The starting design is an 89-residue helical minibinder that lies against a mostly helical face of its target, a bacterial YgjP-like metallopeptidase domain-containing protein.

Target: MRKLLQNWYITHAAEKLEKKAKTYAQEIGVRPSRIKVKEFKSRWGSCSSSGEIIYNWKIIMSPNPIVDYVVVHELCHLGHQDHSKQY

Starting binder: MSEEDKKFAILIFPILFAGAKEVKRGELGISQEELVEFLDRLDSIAKSKGLNKFSEVLEKLKELAKNGDFKSLIEEAEKNYEEAKKANQ

Predicted complex (target, then binder):
């Protein structure tokens, strides 16, 4: 019972975070290669050099303005990749 | 301020209010250093897009964050947000 409720909660958090990330990415003009959600001990998320962004699902427990802050904060790492299109 | 400068101001400054308030409160682990880095990355995006007026505001906010003056940072961001909203109408 507790395990099923946890999985349901994590699934809904992931859907919300992915939707926010896609919306903000479009607005600021960055293109993540993949958006994932997982659990971290000590971070909100990460961004790889390949453009994969991973959010800590636990950030959904924060107030909405802070969730938005973290979502955009990780997306801004992708700004360097857009600037370097001239490989 | 260009139309694109105003669009970014309306989108981003509310997010910066929230972040700066949390640094001031200290409850969510958003540090002064993380806020400065975030402002720096936003400025890099603004410059790459030619958003010169937006970048000028971001540089001012970055200096306020470096000085730990989050009250002035929030006030400056709110002022620019309201100006951008007003001009967009």
């Amino acid at each position: 019972m507790r395990k099923l409720l946890q999985n349901w909660y994590i699934t809904h958090a992931a859907e919300k975070l992915e939707k926010k990330a896609k919306t903000y990415a479009q607005e600021i003009g960055v293109r993540p290669s993949r958006i994932k959600v997982k659990e971290f001990k000590s971070r909100w998320g990460s961004c790889s050099s390949s453009g994969e962004i991973i959010y800590n699902w636990k950030i959904i427990m924060s107030p909405n303005p802070i969730v938005d802050y973290v979502v955009v904060h990780e997306l801004c790492h992708l700004g360097h990749q857009d600037h370097s299109k001239q490989y | 301020m260009s139309e694109e400068d105003k669009k970014f101001a309306i989108l981003i400054f509310p997010i910066l209010f929230a972040g700066a308030k949390e640094v001031k409160r200290g409850e969510l682990g958003i540090s002064q250093e993380e806020l400065v880095e975030f402002l720096d990355r936003l400025d890099s995006i603004a410059k790459s897009k030619g958003l010169n007026k937006f970048s000028e505001v971001l540089e001012k906010l970055k200096e306020l964050a470096k000085n730990g003056d989050f009250k002035s940072l929030i006030e400056e961001a709110e002022k620019n947000y309201e100006e951008a909203k007003k001009a967009n109408q």

The binder's first helix lays Phe8, Leu11, Ile15, Ala18 and Glu22 along a target surface running from Ile28 to Ile66. A loop crosses target Trp44 and Tyr69, and the second helix gathers Phe38, Arg41, Leu42 and Ile45 around target Cys76. All structures here, and all verdicts on binding, are computed rather than measured. Each design mutates the running best, initially this starting binder.

## Design 1: Phe38Ala

Binder Phe38 rests against target Tyr69, Val72, His73 and Cys76. The Phe38Ala change is predicted to be roughly neutral for binding, and it is not kept. Alanine only grazes the patch, so the contacts do not explain why losing the ring costs so little.

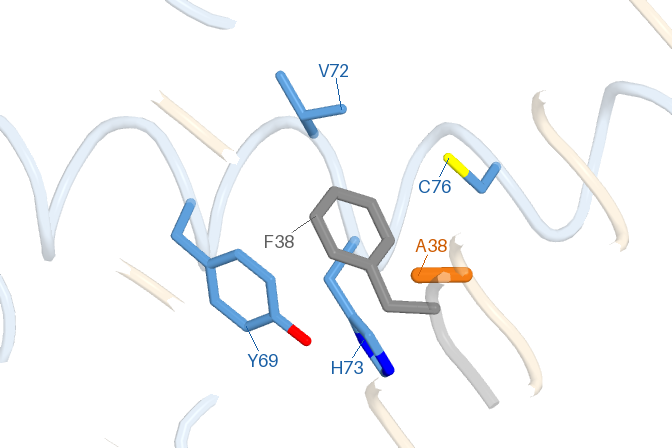
Phe38Ala beside target Tyr69, Val72, His73 and Cys76, with the old side chain gray, the new one orange and the target's residues blue. Only one of the repeated predictions is pictured each time, with dashes for its possible hydrogen bonds; only those that persist from model to model count as bonds in the text.

## Design 2: Phe8Asp+Glu37Lys+Arg41Leu

Consider Phe8Asp+Glu37Lys+Arg41Leu. Binder Phe8 touches target Ile28, Glu37 has no steady partner, and Arg41 meets target Cys76 and hydrogen-bonds to His77. Relative to the running best, predicted affinity is greatly lowered. The binder can no longer be placed reliably. Each mutation alters a charge, but their effects cannot be separated.

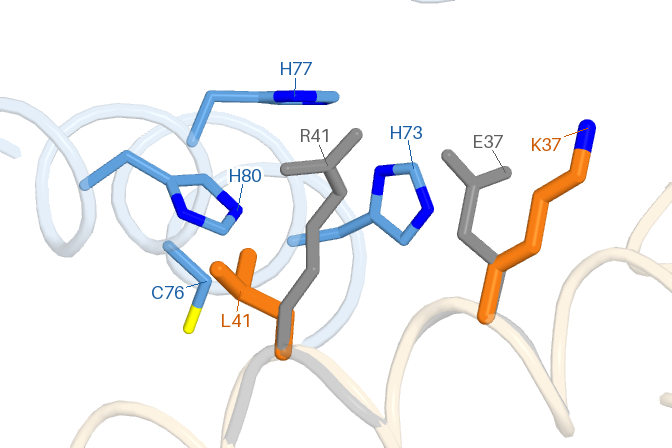
Arg41Leu and Glu37Lys, laid onto the earlier pose, near target His73, Cys76, His77 and His80.

## Design 3: Ile12Phe

Binder Ile12 just reaches target Ile28 and Val72. Following Ile12Phe, predicted affinity increases, and this becomes the running best. The ring settles against target Tyr24, Ile28 and Val72, probably filling hydrophobic space that isoleucine left open, although binder Phe8 loosens its contact with target Ile28.

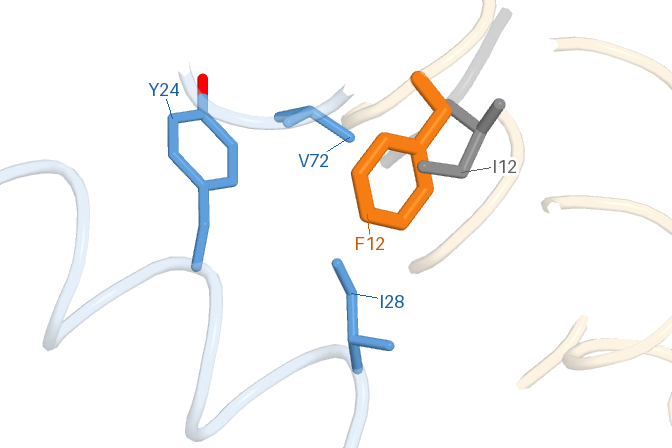
Ile12Phe with target Tyr24, Ile28 and Val72.

## Design 4: Ile45Phe+Lys49His

Binder Ile45 sits against target Ile28, Cys76 and Gly79, while binder Lys49 touches that same Ile28 and hydrogen-bonds to its backbone. Given Ile45Phe+Lys49His, the binder is expected to bind far worse. No dependable pose emerges. Crowding by the ring or loss of the lysine's bond could be responsible.

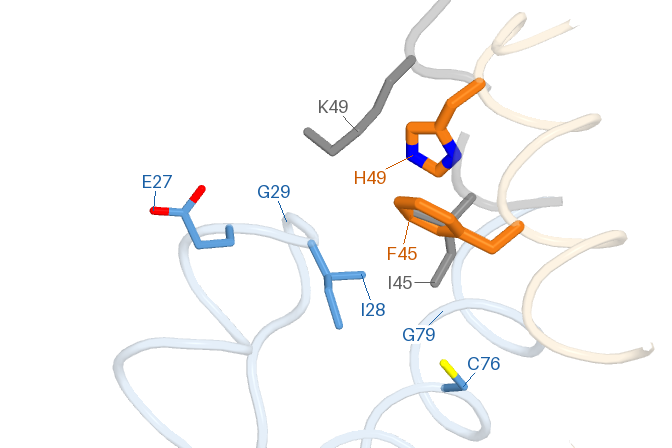
Ile45Phe and Lys49His near target Ile28, Cys76 and Gly79.

## Design 5: Phe12Pro

Binder Phe12 lies among target Tyr24, Ile28 and Val72. The Phe12Pro change hurts predicted binding severely, leaving the binder's placement uncertain. Proline removes the ring and lacks a backbone amide hydrogen, so it may both empty this site and disturb the helix.

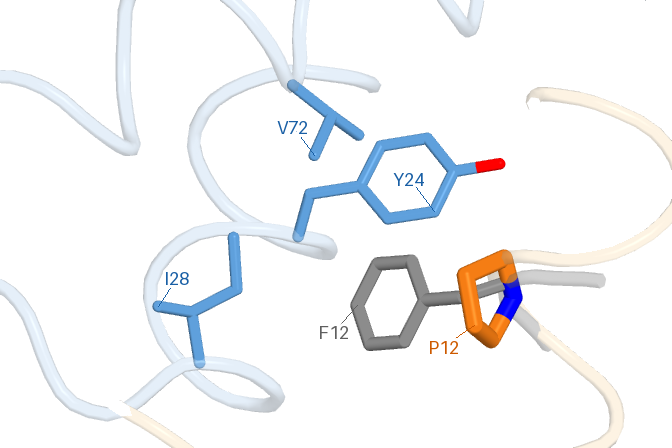
Phe12Pro with target Tyr24, Ile28 and Val72.

## Design 6: Leu11Ala+Arg41Gln

Consider Leu11Ala+Arg41Gln. Binder Leu11 covers target Tyr24 and Glu27, and Arg41 engages target Cys76 and His77. Modelled affinity is lowered. Glutamine keeps the hydrogen bond to target His77 and touches Cys76 and His80, whereas alanine has no steady contact. Losing leucine therefore seems the likelier cause, though it is not tested alone.

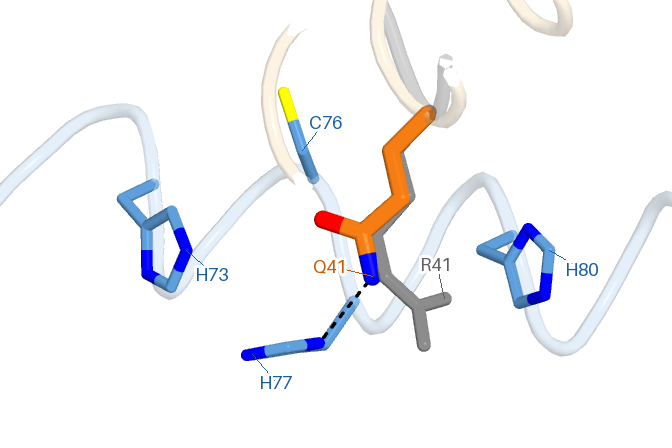
Arg41Gln beside target Cys76, His77 and His80.

## Design 7: Ile45Trp

Binder Ile45 fits against target Ile28, Cys76 and Gly79. Following Ile45Trp, computed affinity decreases sharply, and no convincing complex forms. Together with design 4, this suggests that the site has too little room for an aromatic ring.

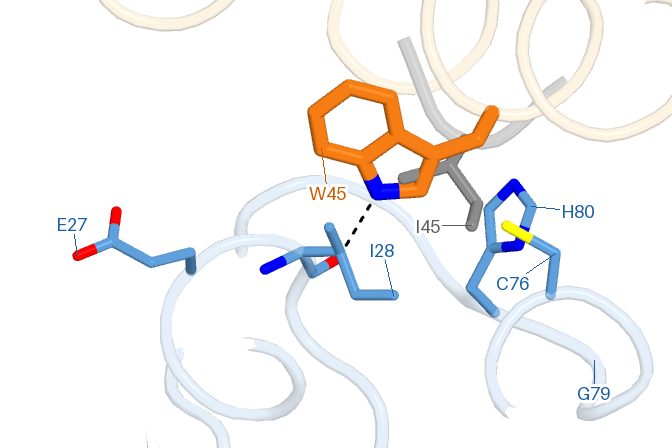
Ile45Trp near target Ile28, Cys76 and Gly79.

## Design 8: Phe8Arg

Binder Phe8 now only brushes target Glu27 and Ile28. Given Phe8Arg, the binder is expected to bind worse. Arginine hydrogen-bonds to the backbone of target Glu27, but this apparently cannot replace an aromatic surface beside the nonpolar Ile28.

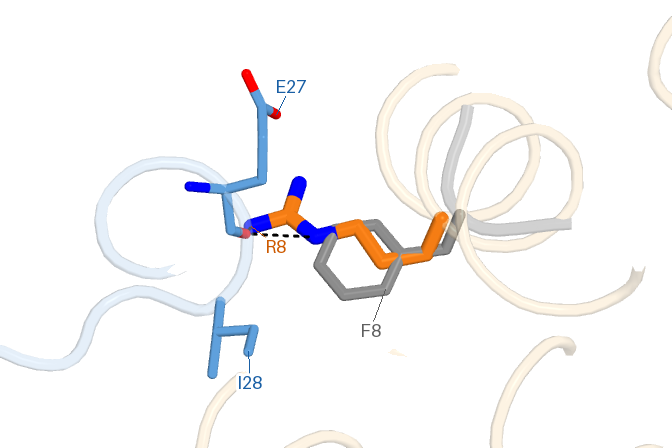
Phe8Arg with target Glu27 and Ile28.

## Design 9: Gly19Lys

Binder Gly19 makes faint contact with target Ile66 and Tyr69. The Gly19Lys change hurts predicted binding. Lysine packs against both residues, but fitting a long, charged side chain here may cost more than the added contact returns.

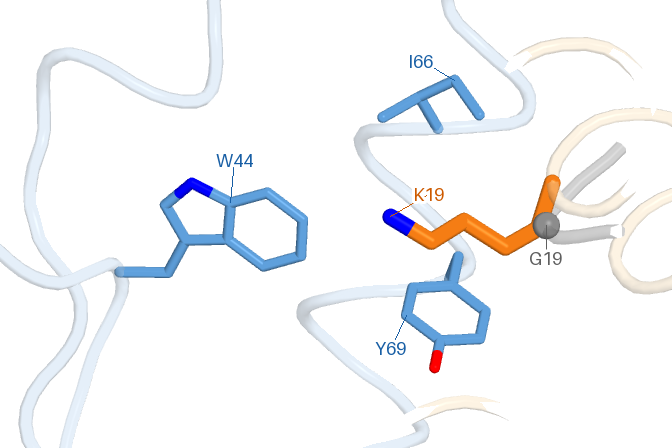
Gly19Lys near target Trp44, Ile66 and Tyr69.

## Design 10: Ala18Ser+Arg41Leu

Consider Ala18Ser+Arg41Leu. Binder Ala18 touches target Pro65, and Arg41 meets target Cys76 and hydrogen-bonds to His77. Predicted affinity is essentially unchanged, so the running best stands. Serine makes only light contact, leucine lies against target Cys76, His77 and His80, and binder Glu37 gains a hydrogen bond to target His73. The arginine's bond appears dispensable, or at least replaceable.

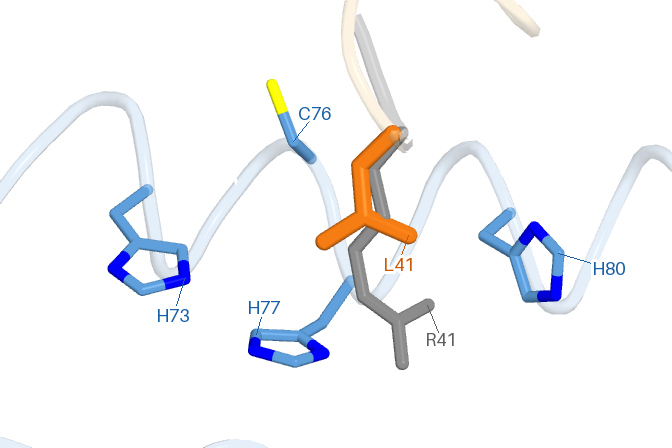
Arg41Leu beside target Cys76, His77 and His80.

## Design 11: Glu37Asp

In the running best, binder Glu37 skims target His73 and His77. Following Glu37Asp, computed affinity increases, and the mutation is carried forward. Aspartate hydrogen-bonds to target His73. Its charge is the same, so the shorter, less flexible side chain probably positions the carboxylate better.

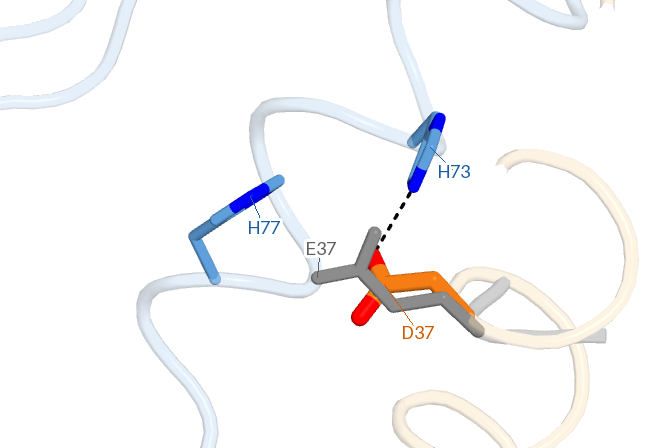
Glu37Asp with target His73 and His77.

## Design 12: Glu22Leu

Binder Glu22 leans on target Ile66. Given Glu22Leu, the binder is expected to bind far worse. Leucine keeps that contact, while binder Asp37 loses its hydrogen bond to target His73 and Arg41 gains one to target His77. These distant shifts do not readily explain so large a drop.

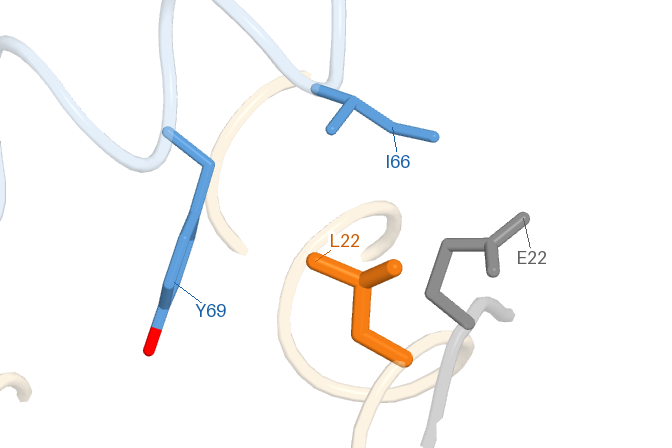
Glu22Leu near target Ile66 and Tyr69.

## Design 13: Ile15Ala+Gln32Ile+Lys53Glu

Binder Ile15 contacts target Tyr24, Asp68 and Tyr69, while binder Gln32 and Lys53 have no steady partners. The Ile15Ala+Gln32Ile+Lys53Glu change hurts predicted binding badly. Alanine no longer reaches target Tyr24, binder Phe38 and Leu42 leave target Cys76, and Asp37 loses its bond to target His73. The binder may sit differently, through any of the three mutations.

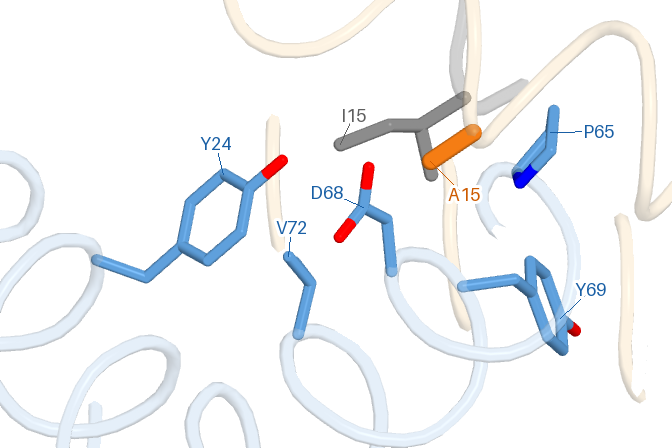
Ile15Ala with target Tyr24, Asp68 and Tyr69.

## Design 14: Phe8Trp+Glu34Asp

Consider Phe8Trp+Glu34Asp. Binder Phe8 grazes target Glu27 and Ile28, and Glu34 grazes target Tyr69 and His73. Modelled affinity is raised, making this the running best. Tryptophan packs against target Ile28, and aspartate hydrogen-bonds to target Tyr69 and His73. The broader ring, the shorter acid or both could account for the gain.

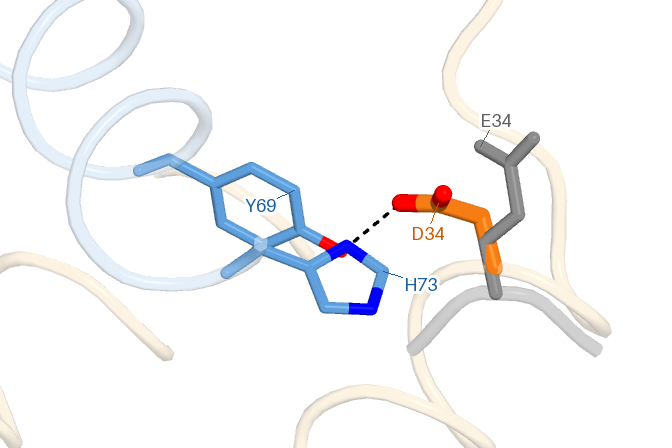
Glu34Asp beside target Tyr69 and His73.

## Design 15: Asp34Glu+Phe38Tyr+Lys49Arg

Binder Asp34 bonds to target Tyr69 and His73, Phe38 covers target Tyr69, Val72, His73 and Cys76, and Lys49 brushes target Ile28 and Gly29. Following Asp34Glu+Phe38Tyr+Lys49Arg, predicted affinity decreases steeply. Tyrosine keeps the packing and bonds to the backbone of target Tyr69, and arginine stays peripheral, but binder positions 34 and 37 lose their hydrogen bonds. The longer acid or the added hydroxyl may upset this polar cluster.

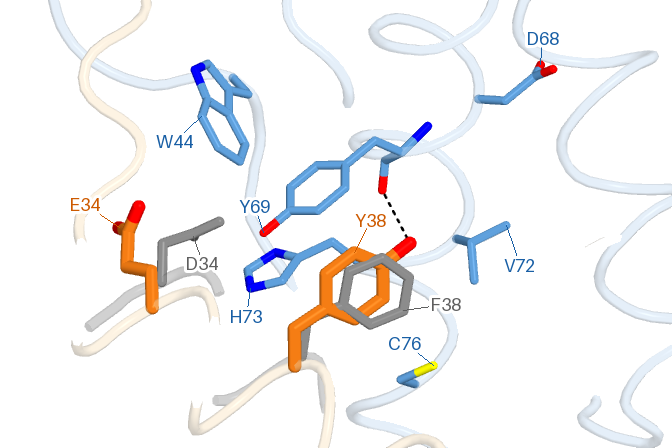
Phe38Tyr and Asp34Glu near target Tyr69, Val72, His73 and Cys76.

## Design 16: Glu4Gln+Ile15Pro+Asp34Gly

Binder Glu4 has no steady contact, Ile15 touches target Tyr24, Asp68 and Tyr69, and Asp34 bonds to target Tyr69 and His73. Given Glu4Gln+Ile15Pro+Asp34Gly, the binder is expected to bind better, and all three are kept.

Proline still meets target Asp68 and Tyr69, glycine gives up the aspartate's bonds, and binder Leu11 leaves target Tyr24. Target Glu27, however, gains hydrogen bonds from binder Gln4 and Trp8, and packing from Lys7 and Trp8. Removing a nearby negative charge or reshaping the helix with proline might allow this, but neither is isolated.

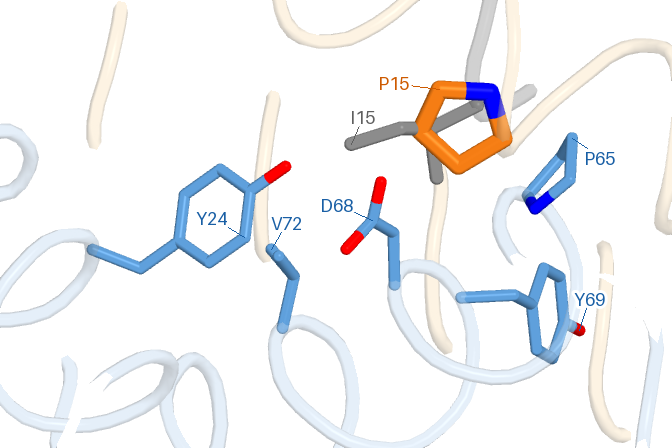
Ile15Pro with target Tyr24, Asp68 and Tyr69.

## Design 17: Ile30Gln

Ile30, in the binder's loop, rests on target Ile66 and Tyr69. The Ile30Gln change greatly hurts predicted binding. Glutamine retains only Tyr69. Despite some new contacts elsewhere, binder Leu35 loses its backbone hydrogen bond to target Tyr69, and Phe38 leaves target Cys76. A nonpolar side chain probably helps seat the loop and the following helix.

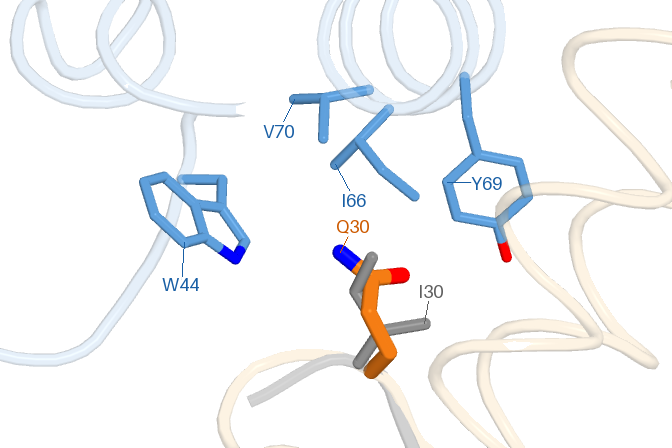
Ile30Gln near target Trp44, Ile66 and Tyr69.

## Design 18: Lys7Asn+Leu11Arg+Phe38Ser

Consider Lys7Asn+Leu11Arg+Phe38Ser. Binder Lys7 forms a salt bridge with target Glu27, which binder Leu11 also touches, and Phe38 covers target Tyr69, Val72, His73 and Cys76. Computed affinity is lowered. Asparagine has no steady contact and arginine takes over the salt bridge, while binder Gln4 and Trp8 lose their bonds to target Glu27. Serine trades the ring's packing for a hydrogen bond to target His73. The new polar contacts apparently fail to cover the losses.

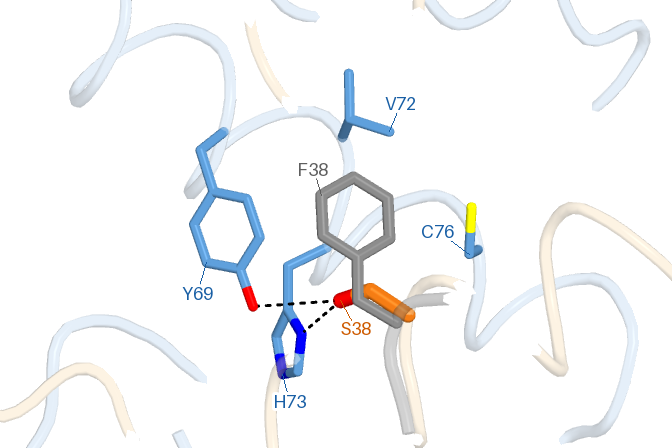
Phe38Ser beside target Tyr69, Val72, His73 and Cys76.

## What the predictions favor

The overall best is design 16, predicted to bind far better than the start. It carries Glu4Gln+Phe8Trp+Ile12Phe+Ile15Pro+Glu34Gly+Glu37Asp.

Final binder: MSEQDKKWAILFFPPLFAGAKEVKRGELGISQEGLVDFLDRLDSIAKSKGLNKFSEVLEKLKELAKNGDFKSLIEEAEKNYEEAKKANQ

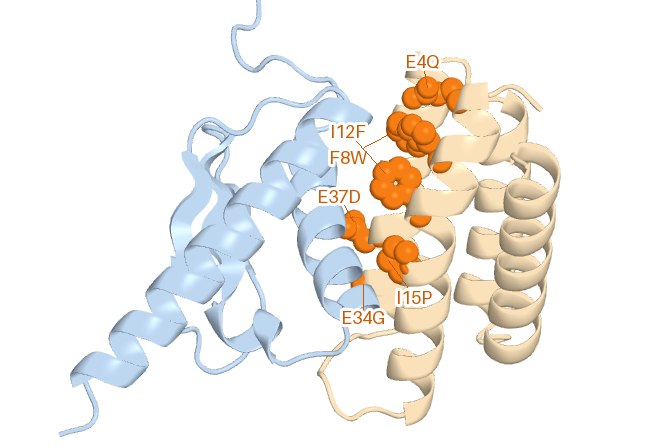
The final complex, with the target pale blue, the binder pale orange and side chains that differ from the start as orange spheres.

The predictions favor a fitted hydrophobic core: phenylalanine at binder position 12 against target Tyr24, Ile28 and Val72, isoleucine at 30 over target Ile66 and Tyr69, and isoleucine at 45 beside target Cys76. At the edges, they favor a short acid at binder position 37 for target His73. Binder Gln4, Lys7, Trp8 and Leu11 around target Glu27 also appear useful, although that evidence, like that for binder Pro15 and Gly34, comes mostly from combined mutations.

The predictions argue against proline at binder position 12, aromatic bulk at 45, glutamine at 30, arginine at 8, lysine at 19 and, for unclear reasons, leucine in place of Glu22. Contacts alone are an imperfect guide: the well-packed binder Phe38 can become alanine in the starting design at little predicted cost, and a new hydrogen bond can accompany weaker predicted binding.